# Mutations in a minibinder against CheW

Target, chemotaxis protein CheW from a Deltaproteobacteria bacterium: MEPDDILLARARLLARIPSEVAVATRRRALVAAIGPQRLGFPLERVVSVRALGRWTPVPHAPAAIVGVAKLDGKVVAVFGGRTWRGLPEEMRADAPVVLLTGRDSPLALLVDSVIDAVDVPDDLPDLRRPGEPWLRAIIDDVLVVDVDRLIDHLSEPR

Starting binder, 66 residues: SNREAYEQLSNILKRFGFPEFMVEILVDHFEKYGLLEEDSVDLTDDELYEHNEEIMKLSDEEYKKQ

Predicted starting complex, target first:
Amino acid sequence: MEPDDILLARARLLARIPSEVAVATRRRALVAAIGPQRLGFPLERVVSVRALGRWTPVPHAPAAIVGVAKLDGKVVAVFGGRTWRGLPEEMRADAPVVLLTGRDSPLALLVDSVIDAVDVPDDLPDLRRPGEPWLRAIIDDVLVVDVDRLIDHLSEPR
Amino acid sequence: SNREAYEQLSNILKRFGFPEFMVEILVDHFEKYGLLEEDSVDLTDDELYEHNEEIMKLSDEEYKKQ
Repeated sequence: MEPDDILLARARLLARIPSEVAVATRRRALVAAIGPQRLGFPLERVVSVRALGRWTPVPHAPAAIVGVAKLDGKVVAVFGGRTWRGLPEEMRADAPVVLLTGRDSPLALLVDSVIDAVDVPDDLPDLRRPGEPWLRAIIDDVLVVDVDRLIDHLSEPR
Repeated sequence: SNREAYEQLSNILKRFGFPEFMVEILVDHFEKYGLLEEDSVDLTDDELYEHNEEIMKLSDEEYKKQ
């Protein structure tokens, strides 16, 4: 047995131990800006982030739907993050869209920028409240959303 | 596929509560002009504006019949 093989095997074992211990407790959220606010989207619900590109308005759609686009080969309704947050919407082809997976359907959300990621502890209390049923938690001024509740909220007639 | 894209649009519109006549009008309009085709010719900004105005007009006329 070569001494280098033993050292390499030990190095691989040591490098894996911290990762294996931490895996079950580390959840992360993607942080996006919408105006002055920071919104967090659980990474397990993020399919992709890409530029909006070409999009087409839909007459008589709910105000939150800015249009439809074809993203990653799929037709999606694009929801305005600023409209959701009560701010004026400005459409740009280079604006980032966060594609989220929900229980029944995807959600494509137009945001101002994607900035960061944060850790989301498993034991945080659920901060759901009337008017903001989508709110799951707040971490360092990041409003972490529950994606299924956000989709339900944005899909409601108004 | 292109056929799949128009089926996806129809399902999206139904999920958001569009009446069936509007789903038919919108899907037919998108399909007529190839708006979801991967190999379609890109519309200029002016052509896209005219498209959106036409679909708004057709939509409004059909709502009046209801």

The site spans a target loop, from R54 to I65, and a largely hydrophobic strand surface that includes V68, V75, V76, A77 and F79. Binder helix 1 lies against the strands, and helix 3 follows the loop past P57, P59 and H60.

All structures and binding effects here are predicted by computation, and none is measured. Each round mutates the best design so far, called the reference, which is initially the starting binder.

## Round 1: L9Q

With L9Q, the binder is expected to bind less tightly. L9, in helix 1, packs against target V68, whereas the glutamine variant has no reliable docked position. A polar amide is probably a poor partner for this valine. The mutation is discarded.

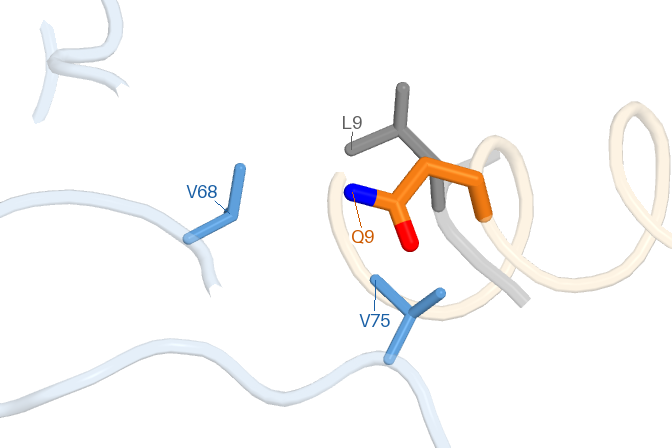
L9Q overlaid on the earlier pose near target V68 and V75, with the old side chain gray, the new one orange and target residues blue. These views use one predicted model apiece and draw its polar contacts as dashes; the description keeps to bonds found in a majority of the models.

## Round 2: M56L

Predicted binding after M56L is about the same. In helix 3, the methionine rests on target P59, while the leucine rests on neighboring H60. Binder S40 also gains a hydrogen bond to target R54. Either hydrophobic side chain seems to suit this loop, and M56 stays.

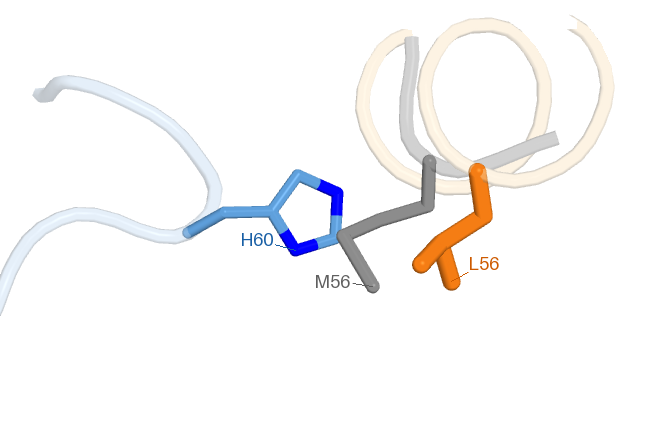
M56L beside target H60, with the old binder overlaid on the new pose.

## Round 3: L26G

Relative to the reference, L26G sharply lowers predicted affinity. L26 reaches from helix 2 to target P59, and with glycine the complex cannot be modelled with confidence. Glycine removes the nonpolar side chain and favors helices poorly, so both interface and fold may suffer. L26 is retained.

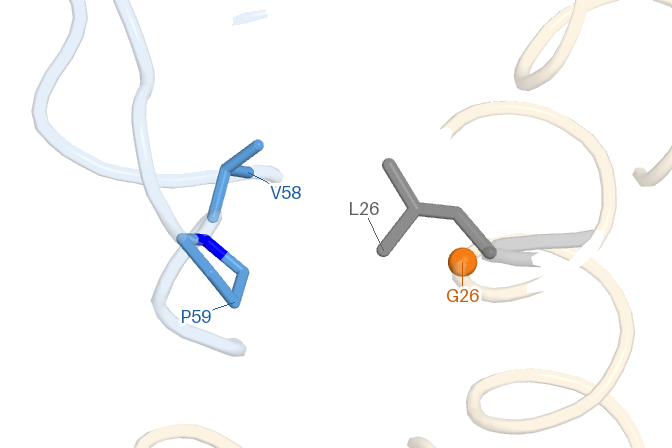
L26G with target V58 and P59.

## Round 4: R15K

With R15K, the binder is expected to bind about as tightly. R15, in helix 1, only grazes target D104, S105, I151 and S155, and lysine still brushes D104 and S105. Keeping the positive charge at so loose a contact plausibly changes little. The reference stands.

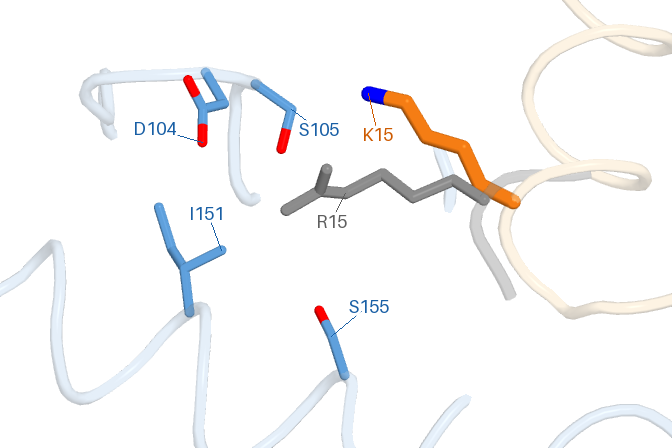
R15K near target D104, S105, I151 and S155.

## Round 5: D60S

Modelled binding after D60S is essentially unchanged. The helix 3 aspartate hydrogen-bonds to target H60, but the serine makes no lasting contact. Meanwhile, binder S40 and the backbone of binder L35 gain hydrogen bonds to target R54. The H60 bond may be minor, or these gains may offset it. D60 stays.

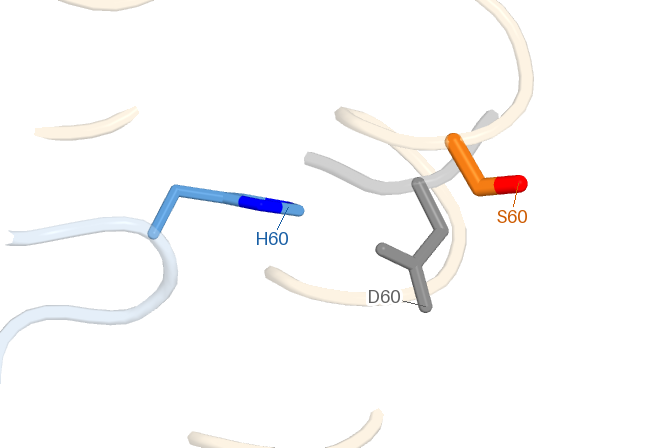
D60S beside target H60.

## Round 6: F16Y and L48I

Together, F16Y and L48I keep predicted affinity near the reference level. In helix 1, F16 packs on target I65, A77 and F79; tyrosine keeps I65 and F79 but exchanges A77 for S155. In helix 3, L48 skims target W55 and T56, and isoleucine loses that touch. Binder L26 gains packing on target V58, and binder S40 bonds to target R54. The two mutations could each be neutral or could cancel, and the pair is not adopted.

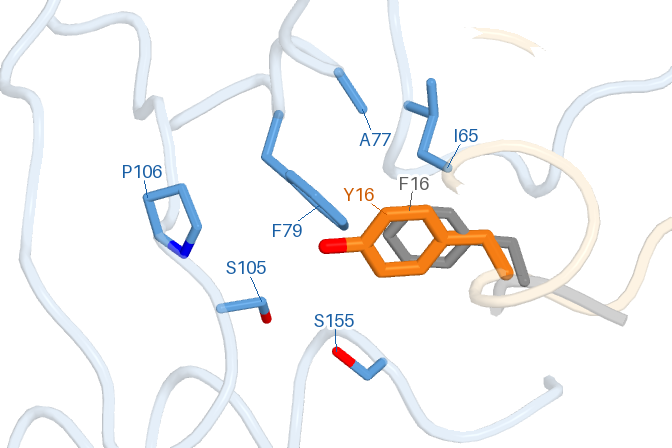
F16Y among target I65, A77, F79 and S155.

## Round 7: R15Y

With R15Y, the binder is expected to bind much as before. Tyrosine replaces the arginine's glancing contacts around target D104 with a hydrogen bond to target R103. Since lysine is also tolerated, this position appears to need neither a particular shape nor a positive charge. R15 remains.

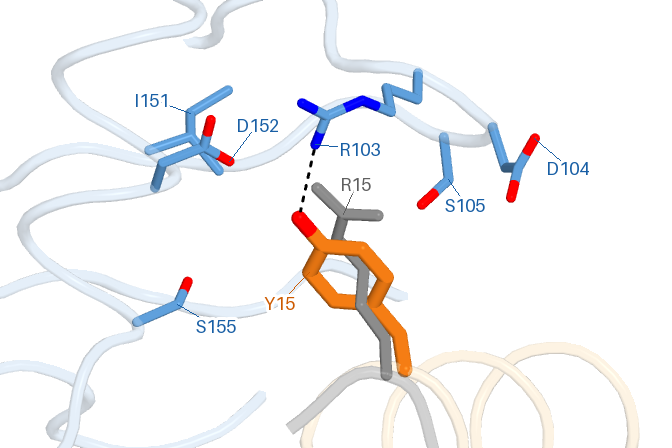
R15Y near target R103, D104 and S105.

## Round 8: Y33K

Predicted binding after Y33K is much weaker. Y33, in helix 2, has no persistent target contact, yet the lysine variant fails to dock convincingly. Interface contacts do not explain this, although the ring may support the binder's own fold. The mutation is discarded.

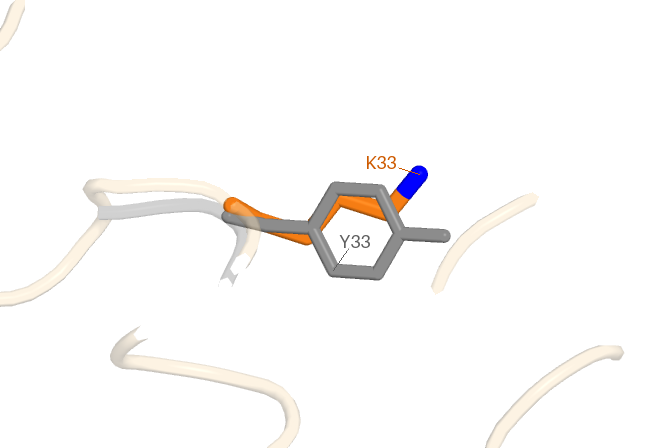
Y33K overlaid on the earlier pose, with no target residue close enough to draw.

## Round 9: I12P and I55E

Against the reference, I12P with I55E greatly lowers predicted affinity. I12, in helix 1, packs on target V75 and V76, and I55, in helix 3, packs on target P59. The double mutant has no dependable pose. Proline can break a helix, and glutamate puts charge against a nonpolar ring, so either could be responsible. Both isoleucines stay.

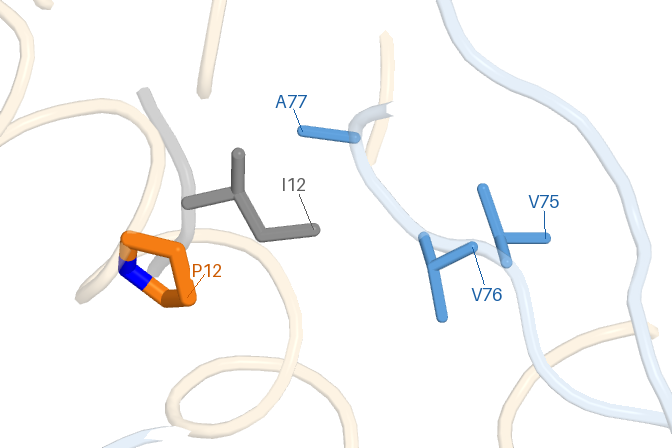
I12P with target V75, V76 and A77.

## Round 10: F16Y

With F16Y alone, the binder is expected to bind more tightly. Tyrosine preserves the phenylalanine's packing on target I65, A77 and F79 and extends it to S155. Binder I12 gains target A77, binder F18 gains target P62, and binder S40 again bonds to target R54.

The ring probably suits the hydrophobic patch while its hydroxyl suits the polar rim. Comparison with round 6, where the A77 contact is lost, suggests that L48I masks the benefit there. This variant becomes the reference.

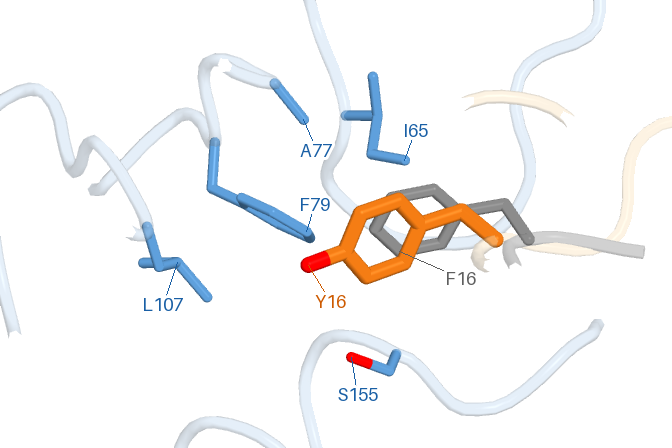
F16Y with target I65, A77, F79, L107 and S155.

## Round 11: S40N and L48K

Computed binding after S40N and L48K is about the same. The binder's loop residue S40 hydrogen-bonds to target R54 through both backbone and side chain, and L48 lightly touches target W55. Neither replacement keeps a stable contact. The S40 bonds therefore seem dispensable, which fits the appearance of an S40 bond in several neutral rounds. Neither mutation is kept.

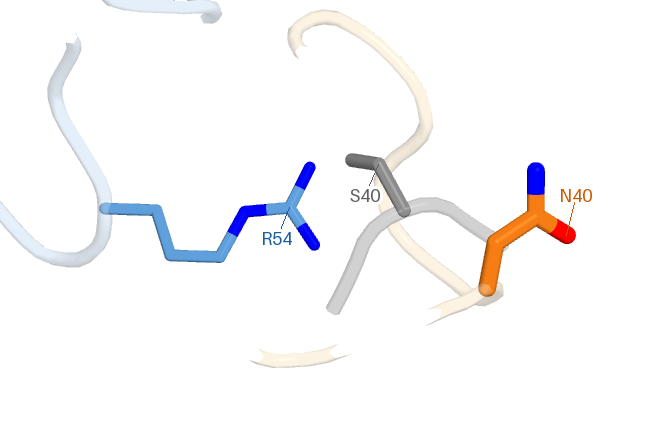
S40N beside target R54.

## Round 12: M22Y and N52L

Compared with the reference, M22Y with N52L greatly raises predicted affinity. In helix 2, M22 makes only marginal contact with target P59, whereas tyrosine hydrogen-bonds to that residue's backbone. In helix 3, N52 packs on target P57, whereas leucine packs on target T56, where its nonpolar surface may suit the threonine methyl group.

The binder also shifts on the target. Binder Q8, F18 and D45 gain packing on target K74, I65 and K70, respectively, while binder L9, Y16 and F30 lose theirs on target V68, A77 and T56. The benefit may come from this reseating as a whole and cannot be assigned to either mutation. Both are carried into the new reference.

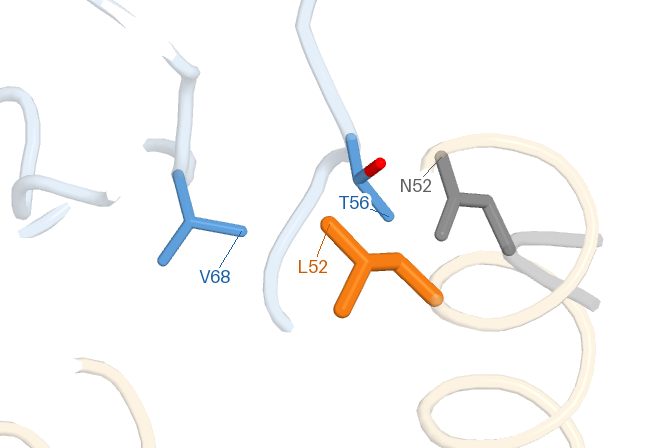
N52L with target T56 and V68, the old binder overlaid on the new pose.

## Round 13: Y16F

With Y16F, the binder is expected to bind about as tightly. Phenylalanine packs on target I65, F79 and S155 just as tyrosine does, although binder R15 loses a salt bridge with target D104. The advantage seen in round 10 thus seems to depend on context: in the shifted pose, the ring alone reaches S155. Y16 stays.

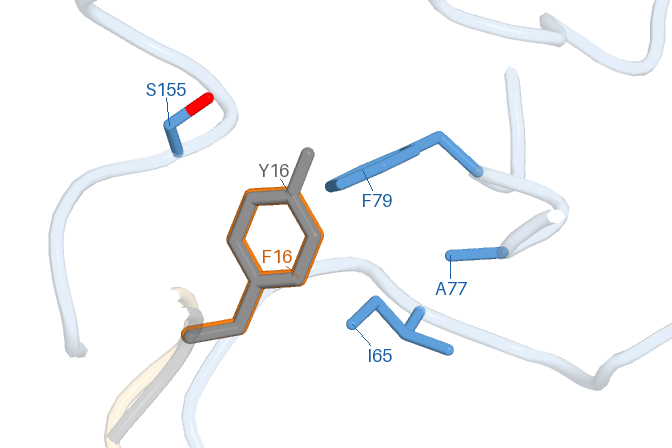
Y16F among target I65, A77, F79 and S155.

## Round 14: L9I

Predicted binding after L9I is little changed. L9 now only brushes target V68 and V75. Isoleucine packs on V75, while binder Q8 loses its packing on that residue. Together with round 1, this suggests that nonpolar character matters more here than exact shape, though glutamine is tested only in the starting design. L9 is retained.

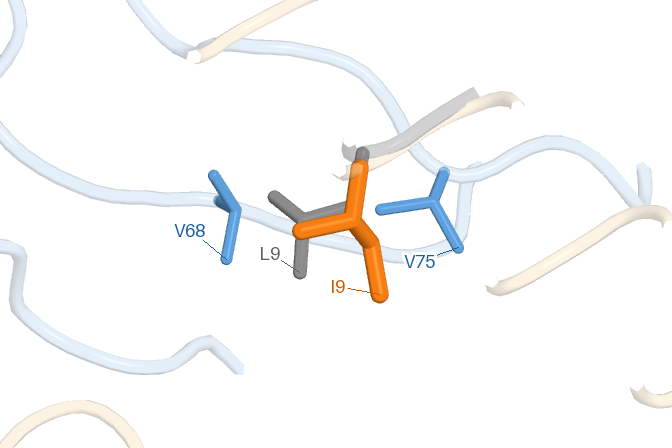
L9I beside target V68 and V75.

## Round 15: Y22F and E50K

Y22F with E50K leaves predicted affinity near the reference baseline. Phenylalanine lacks the hydroxyl that bonds to the backbone of target P59 and makes only faint contact there. In helix 3, E50 grazes target R54, and lysine has no sustained contact. Binder E53 loses a salt bridge with target R54, while binder Y49 gains packing on target K70.

Unless these changes compensate for one another, the Y22 hydrogen bond is not the main source of the gain in round 12. The reference stands.

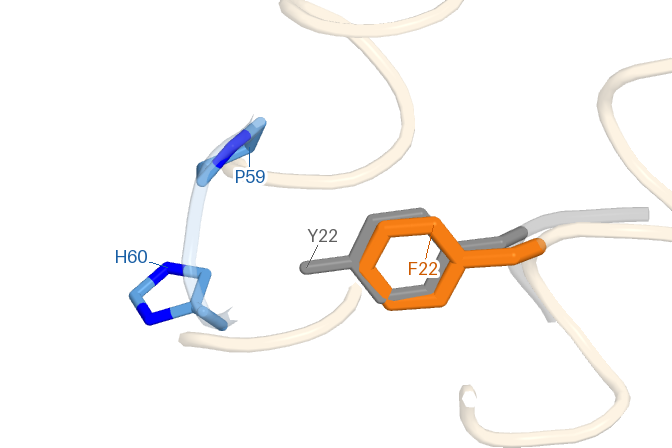
Y22F near target P59 and H60.

## Round 16: L48I and E53D

With L48I and E53D, both in helix 3, the binder is expected to bind about as tightly. Leucine and isoleucine alike pack on target K70. The shorter aspartate gives up the glutamate's salt bridge with target R54 and hydrogen-bonds to target T56. Binder Y49 gains packing on target K70, and binder R15 loses its bridge to target D104. This polar edge seems to accept alternative pairings, and neither mutation is adopted.

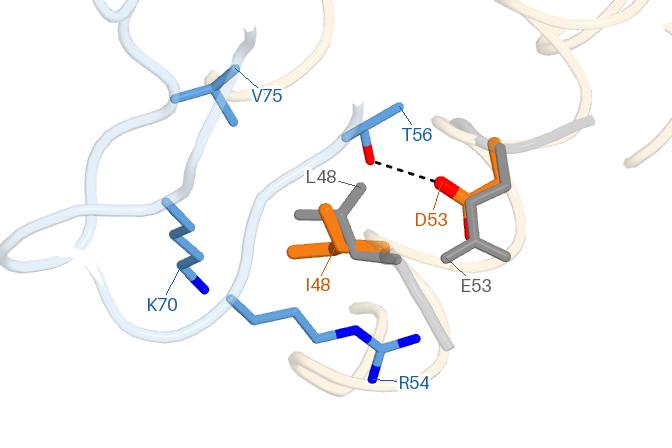
E53D and L48I with target R54, T56, K70 and V75.

## Round 17: Y16W and Y49E

Modelled binding after Y16W and Y49E is about the same. Tryptophan keeps the tyrosine's packing on target I65, F79 and S155 and adds I151 and L154. In helix 3, Y49 packs on target R54, W55 and A69 and hydrogen-bonds to the backbone of R54 and K70. Glutamate keeps the R54 and W55 packing, loses the rest and bonds to target T56. Binder L9 and I12 gain packing on target V68.

Gains around the larger ring may balance losses at position 49, but neither mutation is tested alone. The reference is unchanged.

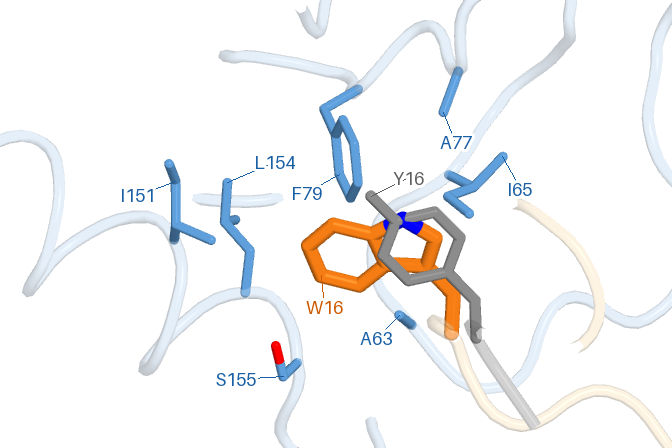
Y16W with target I65, F79, I151, L154 and S155.

## The final design

The best design is that of round 12, carrying F16Y, M22Y and N52L. It is predicted to bind far more tightly than the starting binder, and its interface is modelled with confidence.

Final sequence: SNREAYEQLSNILKRYGFPEFYVEILVDHFEKYGLLEEDSVDLTDDELYEHLEEIMKLSDEEYKKQ

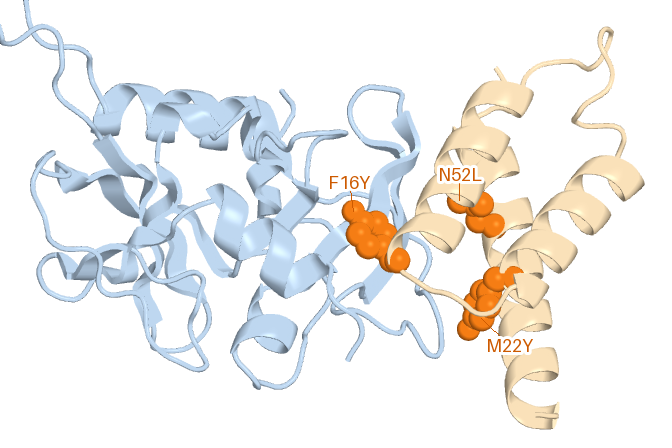
The final complex, with the target pale blue, the binder pale orange and side chains that differ from the start as orange spheres.

## What the predictions favor against CheW

On the target's strands and adjoining loop, the predictions favor hydrophobic coverage: binder I12 on V75, V76 and A77, binder F18 on V58, A61, P62 and I65, and an aromatic ring at binder position 16 on I65 and F79. Binder position 9 accepts leucine or isoleucine.

Along the target's T56 to P59 stretch, they favor binder L52 paired with an aromatic residue at position 22, and methionine or, in the starting pose, leucine at 56. Binder Y49 lies against target R54, W55 and A69, with binder D45 pairing with target K70 and binder D46 and E53 with target R54. The polar contacts tested, including those at binder positions 15, 40, 53 and 60, appear individually replaceable.

The predictions disfavor glutamine at binder position 9, glycine at 26, and proline at 12 combined with glutamate at 55. They also disfavor lysine in place of binder Y33, so a residue with no steady target contact is not necessarily free to change.